# Mutating a minibinder against the arginine repressor

Target, the arginine repressor from Actinomycetes: MTPTPMPQTPNARREAIRDILASEQIGSQKELRERLADKGIEVTQATLSRDLVDMRATKVRTAEGSRVYSVPDIDGALTHEGEGGRLRLQKWCQALLVTSILVDHQLVLRTTVGGANLLGSAIDAVRLEEIAGTIAGDDTILVICRSAADARATQKYLMELAEPGQMPDLD

Starting binder: SLYDRYKREFEGMGLTDDQIADLLSEIILALFGIQKALQQRLAAGIDPGRTRRALREVRRYIRIADRLWALFDRRAARARAQ

Backbone model:
Amino acid sequence: MTPTPMPQTPNARREAIRDILASEQIGSQKELRERLADKGIEVTQATLSRDLVDMRATKVRTAEGSRVYSVPDIDGALTHEGEGGRLRLQKWCQALLVTSILVDHQLVLRTTVGGANLLGSAIDAVRLEEIAGTIAGDDTILVICRSAADARATQKYLMELAEPGQMPDLD
Amino acid sequence: SLYDRYKREFEGMGLTDDQIADLLSEIILALFGIQKALQQRLAAGIDPGRTRRALREVRRYIRIADRLWALFDRRAARARAQ
């Protein structure tokens, strides 16, 4: 008997599921199984279904109207937030965001003490195309955008969400 | 058999084998959700006799749905190869 080349623990498999659902729009379990297979992870239909239940997966509607799988992360944010993710981002912008400063294609966001992880997670969960990445400290988030125009658009969006009574743009 | 009855029902829906497999995957997901709720109920000691009976039924339906899924998935794969 040869050893299995890439044995996976249930936690490692579930992290791969989370990563795929966070980075891609996956509307079927067949597609999810194919993406797992691309990573060398073979699962039965029954195993995948059990994982999705245990991970509290739901289908959410995207801005384009399709329905995709999404799972909560450690702090309860969904990997593909849909409408719920924008409301969560709005609430945290209003609660935690103090200032923003543009530096070329970057934003420096200041938060209340200890708020950077929460606000940064909420920004990440929305998956804004304008954002290439974020780095969170204790009270500071560095947001790297794809261009200076994207950084200006992102700043405008986040600051508008922070205003009382602002509704997220769901369309 | 129950398997054969459901097989005929799915075949009569006017769906492709891929569409039936997708539908079955969603049914299996729902059945696992029910199973988890029943397992939690049993662990809490709520209605243990009725809960164990319901668990046996859900597990039977999971097995049937999984067999059907495998059938339609294999048929869909063969159709794509032709």

All structures and binding changes here were computed from models of the interface, not measured.

## Glutamate in place of Gln35

Glutamate in place of Gln35, on the binder's second helix, left predicted affinity about the same. The starting design had no reliable placement on the target, and although Glu35 formed a salt bridge with target Arg50, this brought no clear gain. The starting design remained the parent, the best so far and the basis for the next candidate.

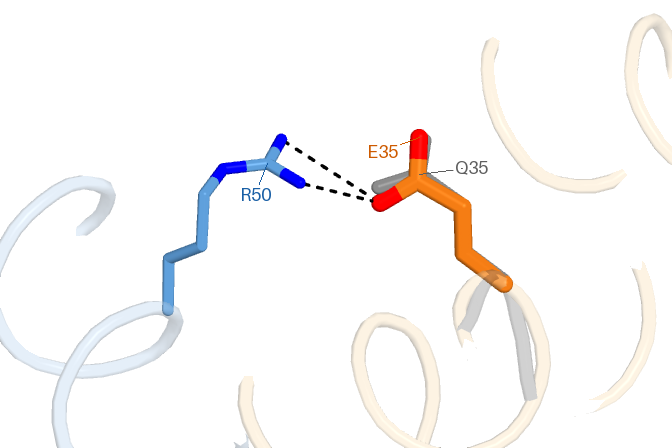
Glutamate (orange) in place of Gln35 (gray), with target Arg50 (blue). These views use one predicted model apiece and draw its polar contacts as dashes; only those that persist from model to model count as bonds in the text.

## Histidine in place of Phe32, glutamine in place of Trp69

With histidine in place of Phe32 on helix 2 and glutamine in place of Trp69 on helix 3, computed binding went down. Both mutations traded large hydrophobic rings for more polar groups, but neither parent nor candidate docked convincingly, so no contact explained the loss.

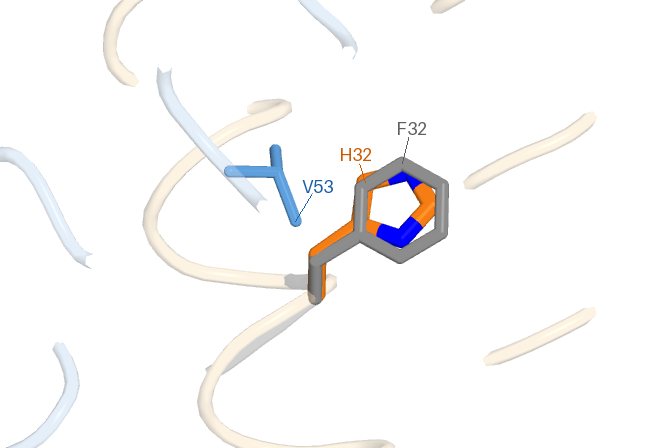
Histidine in place of Phe32, with target Val53 and the parent overlaid on the new pose.

## Aspartate in place of Ser25, arginine in place of Ala77

Predicted affinity was lower with aspartate in place of Ser25 on helix 2 and arginine in place of Ala77 on helix 3. The binder's position stayed uncertain, and the effects of the two new charges could not be separated.

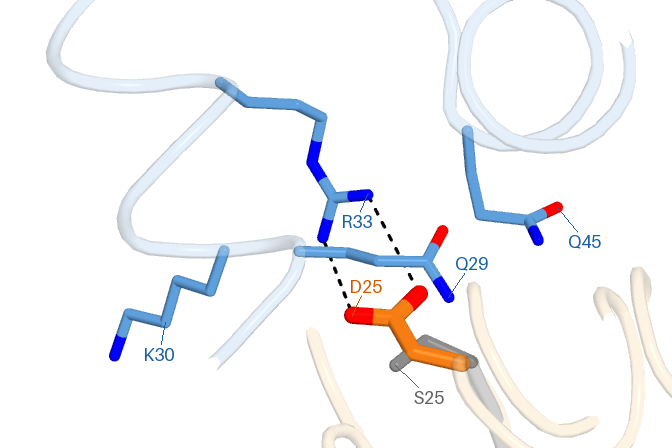
Aspartate in place of Ser25, with target Gln29, Lys30, Arg33 and Gln45 and the parent overlaid on the new pose.

## Arginine in place of Ser25, aspartate in place of Glu26

Arginine in place of Ser25 and aspartate in place of Glu26 made the modelled interface deteriorate. Helix 2 gained a long basic side chain beside a shortened acid, without finding a definite binding mode.

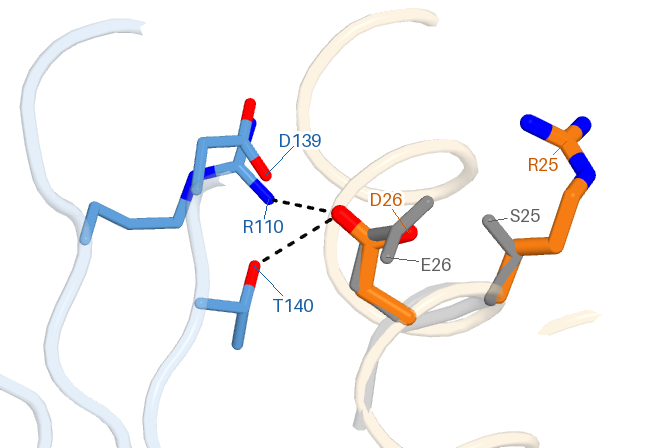
Arginine in place of Ser25 and aspartate in place of Glu26, with target Arg110, Asp139 and Thr140 and the parent superimposed.

## Threonine in place of Ser25

Computed binding held roughly steady with threonine in place of Ser25. The mutation kept the hydroxyl and added a methyl group, and docking remained unresolved. It was not retained.

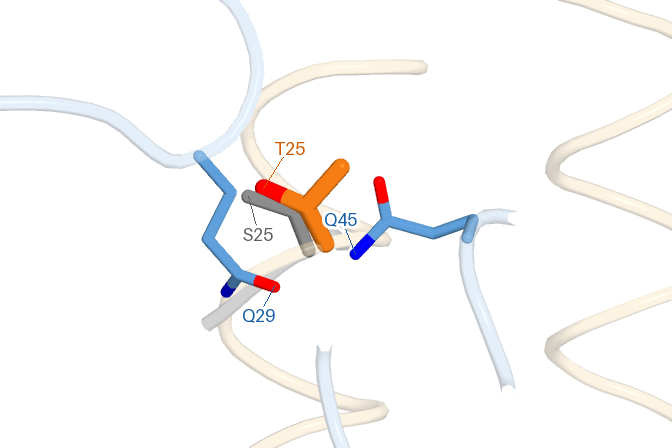
Threonine in place of Ser25, with target Gln29 and Gln45.

## Tryptophan in place of Asp22, phenylalanine in place of Glu26

The candidate with tryptophan in place of Asp22 and phenylalanine in place of Glu26 had lower predicted affinity. Exchanging two acids for aromatic rings added hydrophobic surface to helix 2 but gave no trustworthy contacts to interpret.

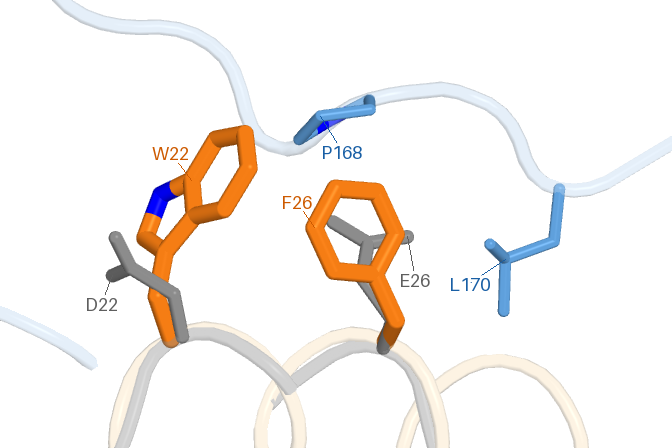
Tryptophan in place of Asp22 and phenylalanine in place of Glu26, with target Pro168 and Leu170 and the parent superimposed.

## Glutamate in place of Ser25 and of Arg80

Glutamate in place of both Ser25 and Arg80, the latter near the end of helix 3, sent computed binding down. This more acidic binder still lacked a dependable orientation, and the starting design stayed the parent.

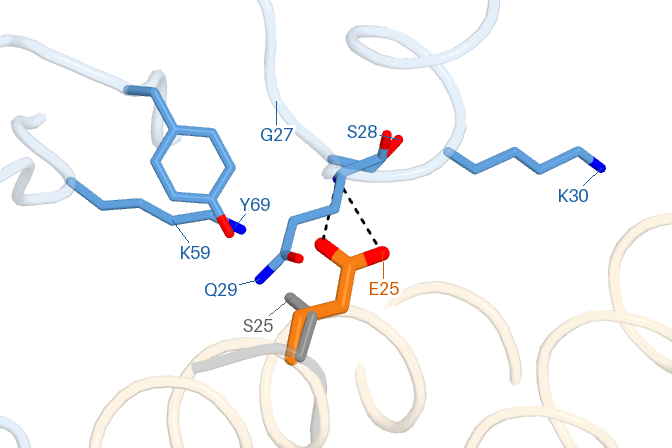
Glutamate in place of Ser25, with target Gln29, Lys30, Lys59 and Tyr69 and the parent superimposed.

## Tryptophan in place of Leu29

With tryptophan in place of Leu29 on helix 2, predicted affinity was far higher. Where the leucine design had no clear placement, Trp29 nestled against target Leu52, Ala57, Thr58, Lys59 and Tyr69, at the meeting of a helix, a loop and strands. The broad indole ring probably covered this surface as leucine could not, anchoring the binder. This candidate became the parent.

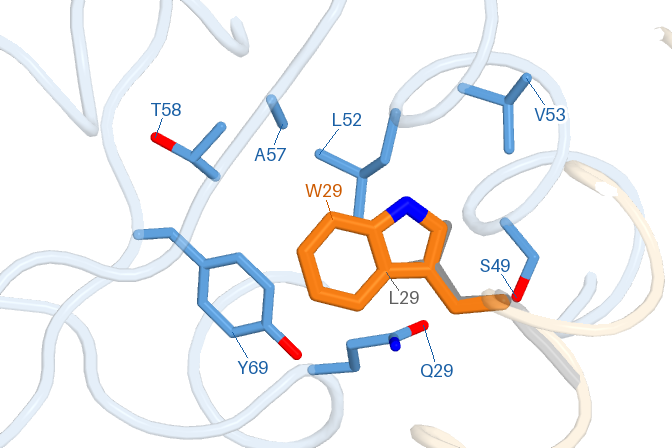
Tryptophan in place of Leu29, with target Leu52, Ala57, Thr58, Tyr69 and their neighbours and the parent superimposed.

## Histidine in place of Phe32

The modelled interface deteriorated with histidine in place of Phe32. Phenylalanine had rested against target Ala46 and Ser49, whereas histidine lay against Ser49 and Arg50. Losing the nonpolar alanine contact without gaining a hydrogen bond may have been the cost. The parent was kept.

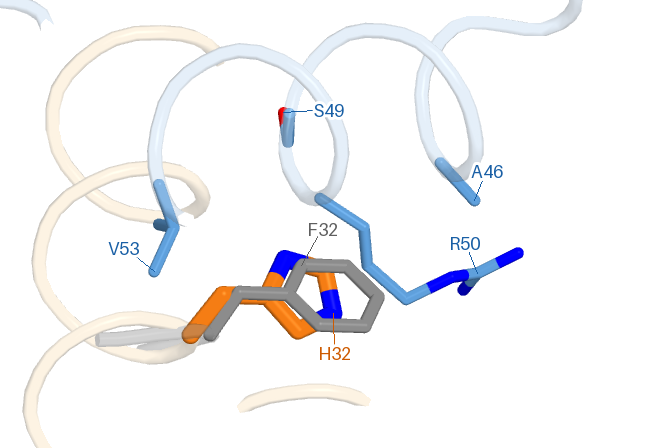
Histidine in place of Phe32, with target Ala46, Ser49, Arg50 and Val53.

## Aspartate in place of Ser25, histidine in place of Phe32

Computed binding went up when aspartate in place of Ser25 accompanied histidine in place of Phe32. Asp25 kept serine's packing and backbone hydrogen bond with target Gln29 and added a salt bridge to Arg33. The binder shifted, and His32 hydrogen-bonded to target Ser49 while leaning on Arg50. Binder Ile28 met target Gln45, Trp29 gained a backbone hydrogen bond to target Ser49, and binder Trp69 left target Arg33.

Since histidine alone had lowered predicted affinity, Asp25 made the difference, plausibly through its salt bridge. Its earlier loss alongside Arg77 suggested that it might need the Trp29 anchor, though Arg77 could have been responsible. Asp25 and His32 were both carried forward.

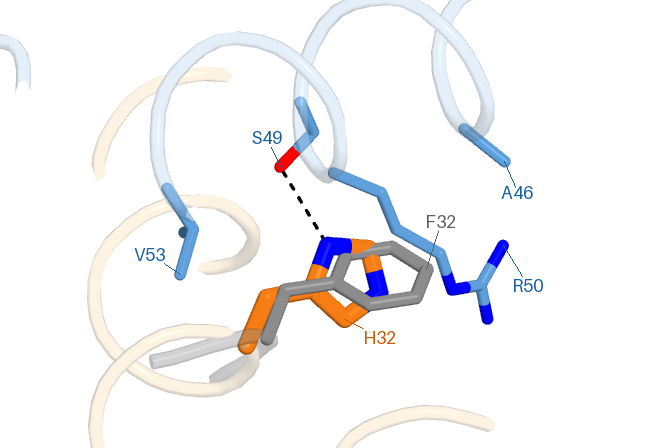
Histidine in place of Phe32 in the double mutant, with target Ala46, Ser49, Arg50 and Val53.

## Valine in place of Ile28

Valine in place of Ile28 on helix 2 lowered predicted affinity and was dropped. Both side chains touched target Gln45, but the binder moved. One carbon smaller, valine may have fitted less snugly.

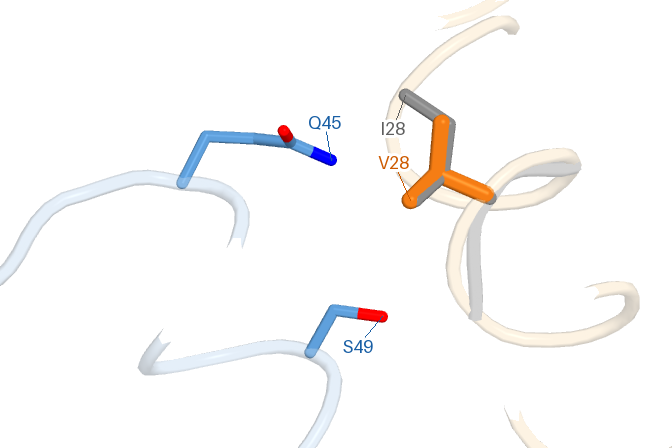
Valine in place of Ile28, with target Gln45 and Ser49 and the parent superimposed.

## Glutamine in place of Lys36

With glutamine in place of Lys36 on helix 2, computed binding went down. Contact with target Val53 survived a shift in pose, but the salt bridge to Asp54 became a hydrogen bond. That carboxylate apparently favored a charged partner, and Lys36 stayed.

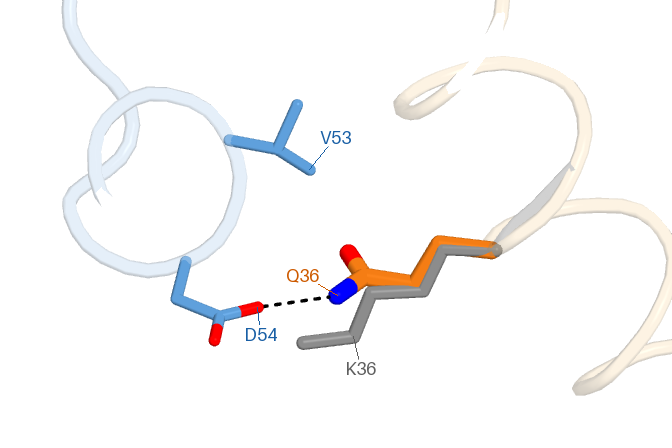
Glutamine in place of Lys36, with target Val53 and Asp54.

## Glutamate in place of Gln35, on the current parent

The modelled interface improved with glutamate in place of Gln35. Glutamine had made no consistent contact, whereas Glu35 formed a salt bridge with target Arg50. The binder repositioned, and its His32 also hydrogen-bonded to that arginine. The same mutation had been neutral in the starting design, so the charge pair probably helped only once the helix was held in place. Glu35 joined the parent.

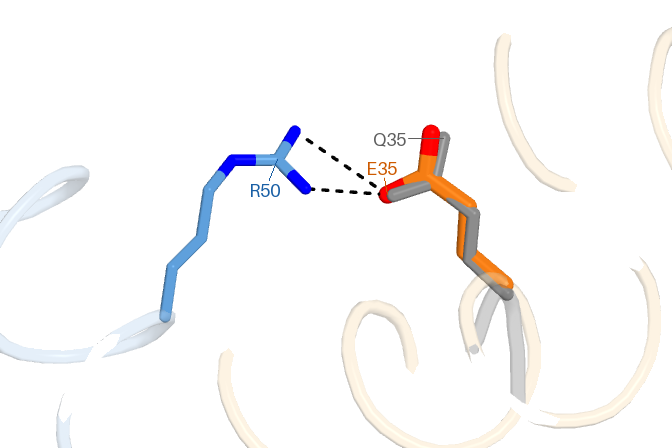
Glutamate in place of Gln35, with target Arg50.

## Serine in place of Asp66, lysine in place of Arg80

Predicted affinity was higher with serine in place of Asp66 and lysine in place of Arg80, both on helix 3. Asp66 had only grazed target Gln45, and Ser66 made no lasting contact, while binder Asp25 gained a hydrogen bond to that glutamine. Lys80, like the arginine before it, put a positive charge near target Lys30. The new hydrogen bond may have contributed, but neither mutation could be credited alone. Both were kept.

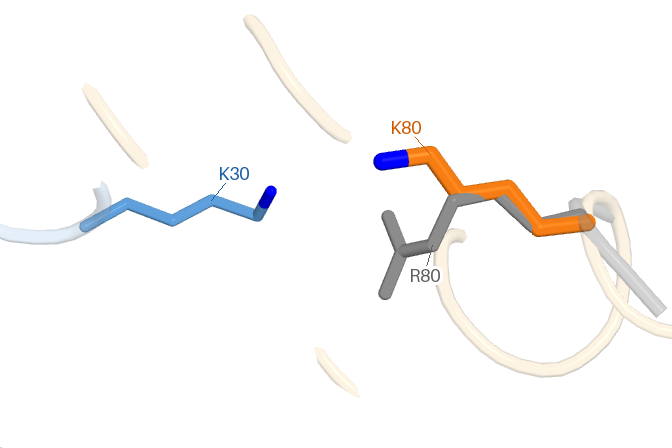
Lysine in place of Arg80, with target Lys30 and the parent superimposed.

## Tyrosine in place of Glu26

Tyrosine in place of Glu26 on helix 2 brought computed binding down. Glutamate had formed a salt bridge with target Lys59 and a hydrogen bond with target Tyr69, while tyrosine merely brushed target Gln29. Losing these polar links beside the tryptophan anchor likely explained the decline, and Glu26 was retained.

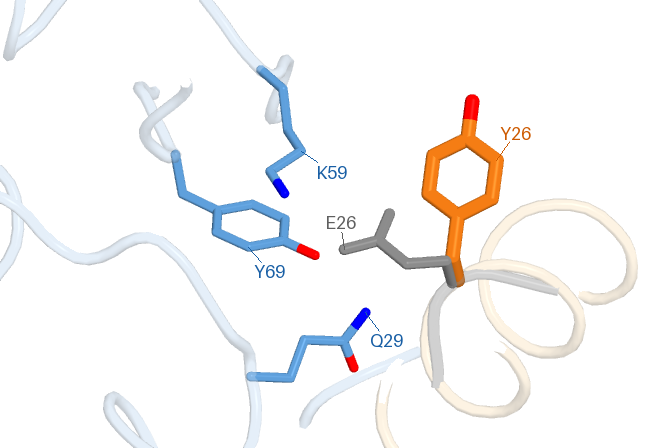
Tyrosine in place of Glu26, with target Gln29, Lys59 and Tyr69.

## The best design and what the target favors

Best design: SLYDRYKREFEGMGLTDDQIADLLDEIIWALHGIEKALQQRLAAGIDPGRTRRALREVRRYIRIASRLWALFDRRAARAKAQ

It differed from the start at Asp25, Trp29, His32, Glu35, Ser66 and Lys80, and had a confidently modelled interface and far higher predicted affinity.

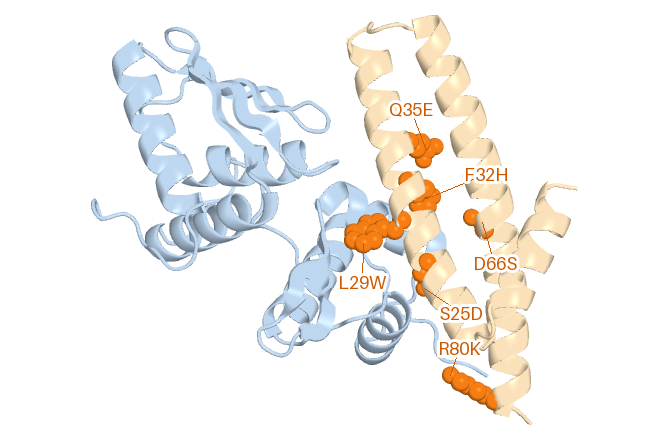
The final complex, with the target pale blue, the binder pale orange and side chains that differ from the start as orange spheres.

Above all, the predictions favored a large aromatic anchor on helix 2, with tryptophan at position 29 against target Leu52, Ala57, Thr58, Lys59 and Tyr69. Around it they favored complementary charges: acids at binder positions 25, 26 and 35 facing target Arg33, Lys59 and Arg50, respectively, and lysine at 36 facing target Asp54. Binder Ile28 and Trp69 supplied hydrophobic bulk against target Gln45. His32 offered hydrogen bonds to target Ser49 and Arg50, although it was never shown to outperform phenylalanine by itself.

The predictions argued against shrinking Ile28, neutralizing Lys36, putting an aromatic ring at position 26, or introducing His32 without Asp25. They also discouraged relying on charge alone, since added charges accompanied higher computed binding only after the anchor was present.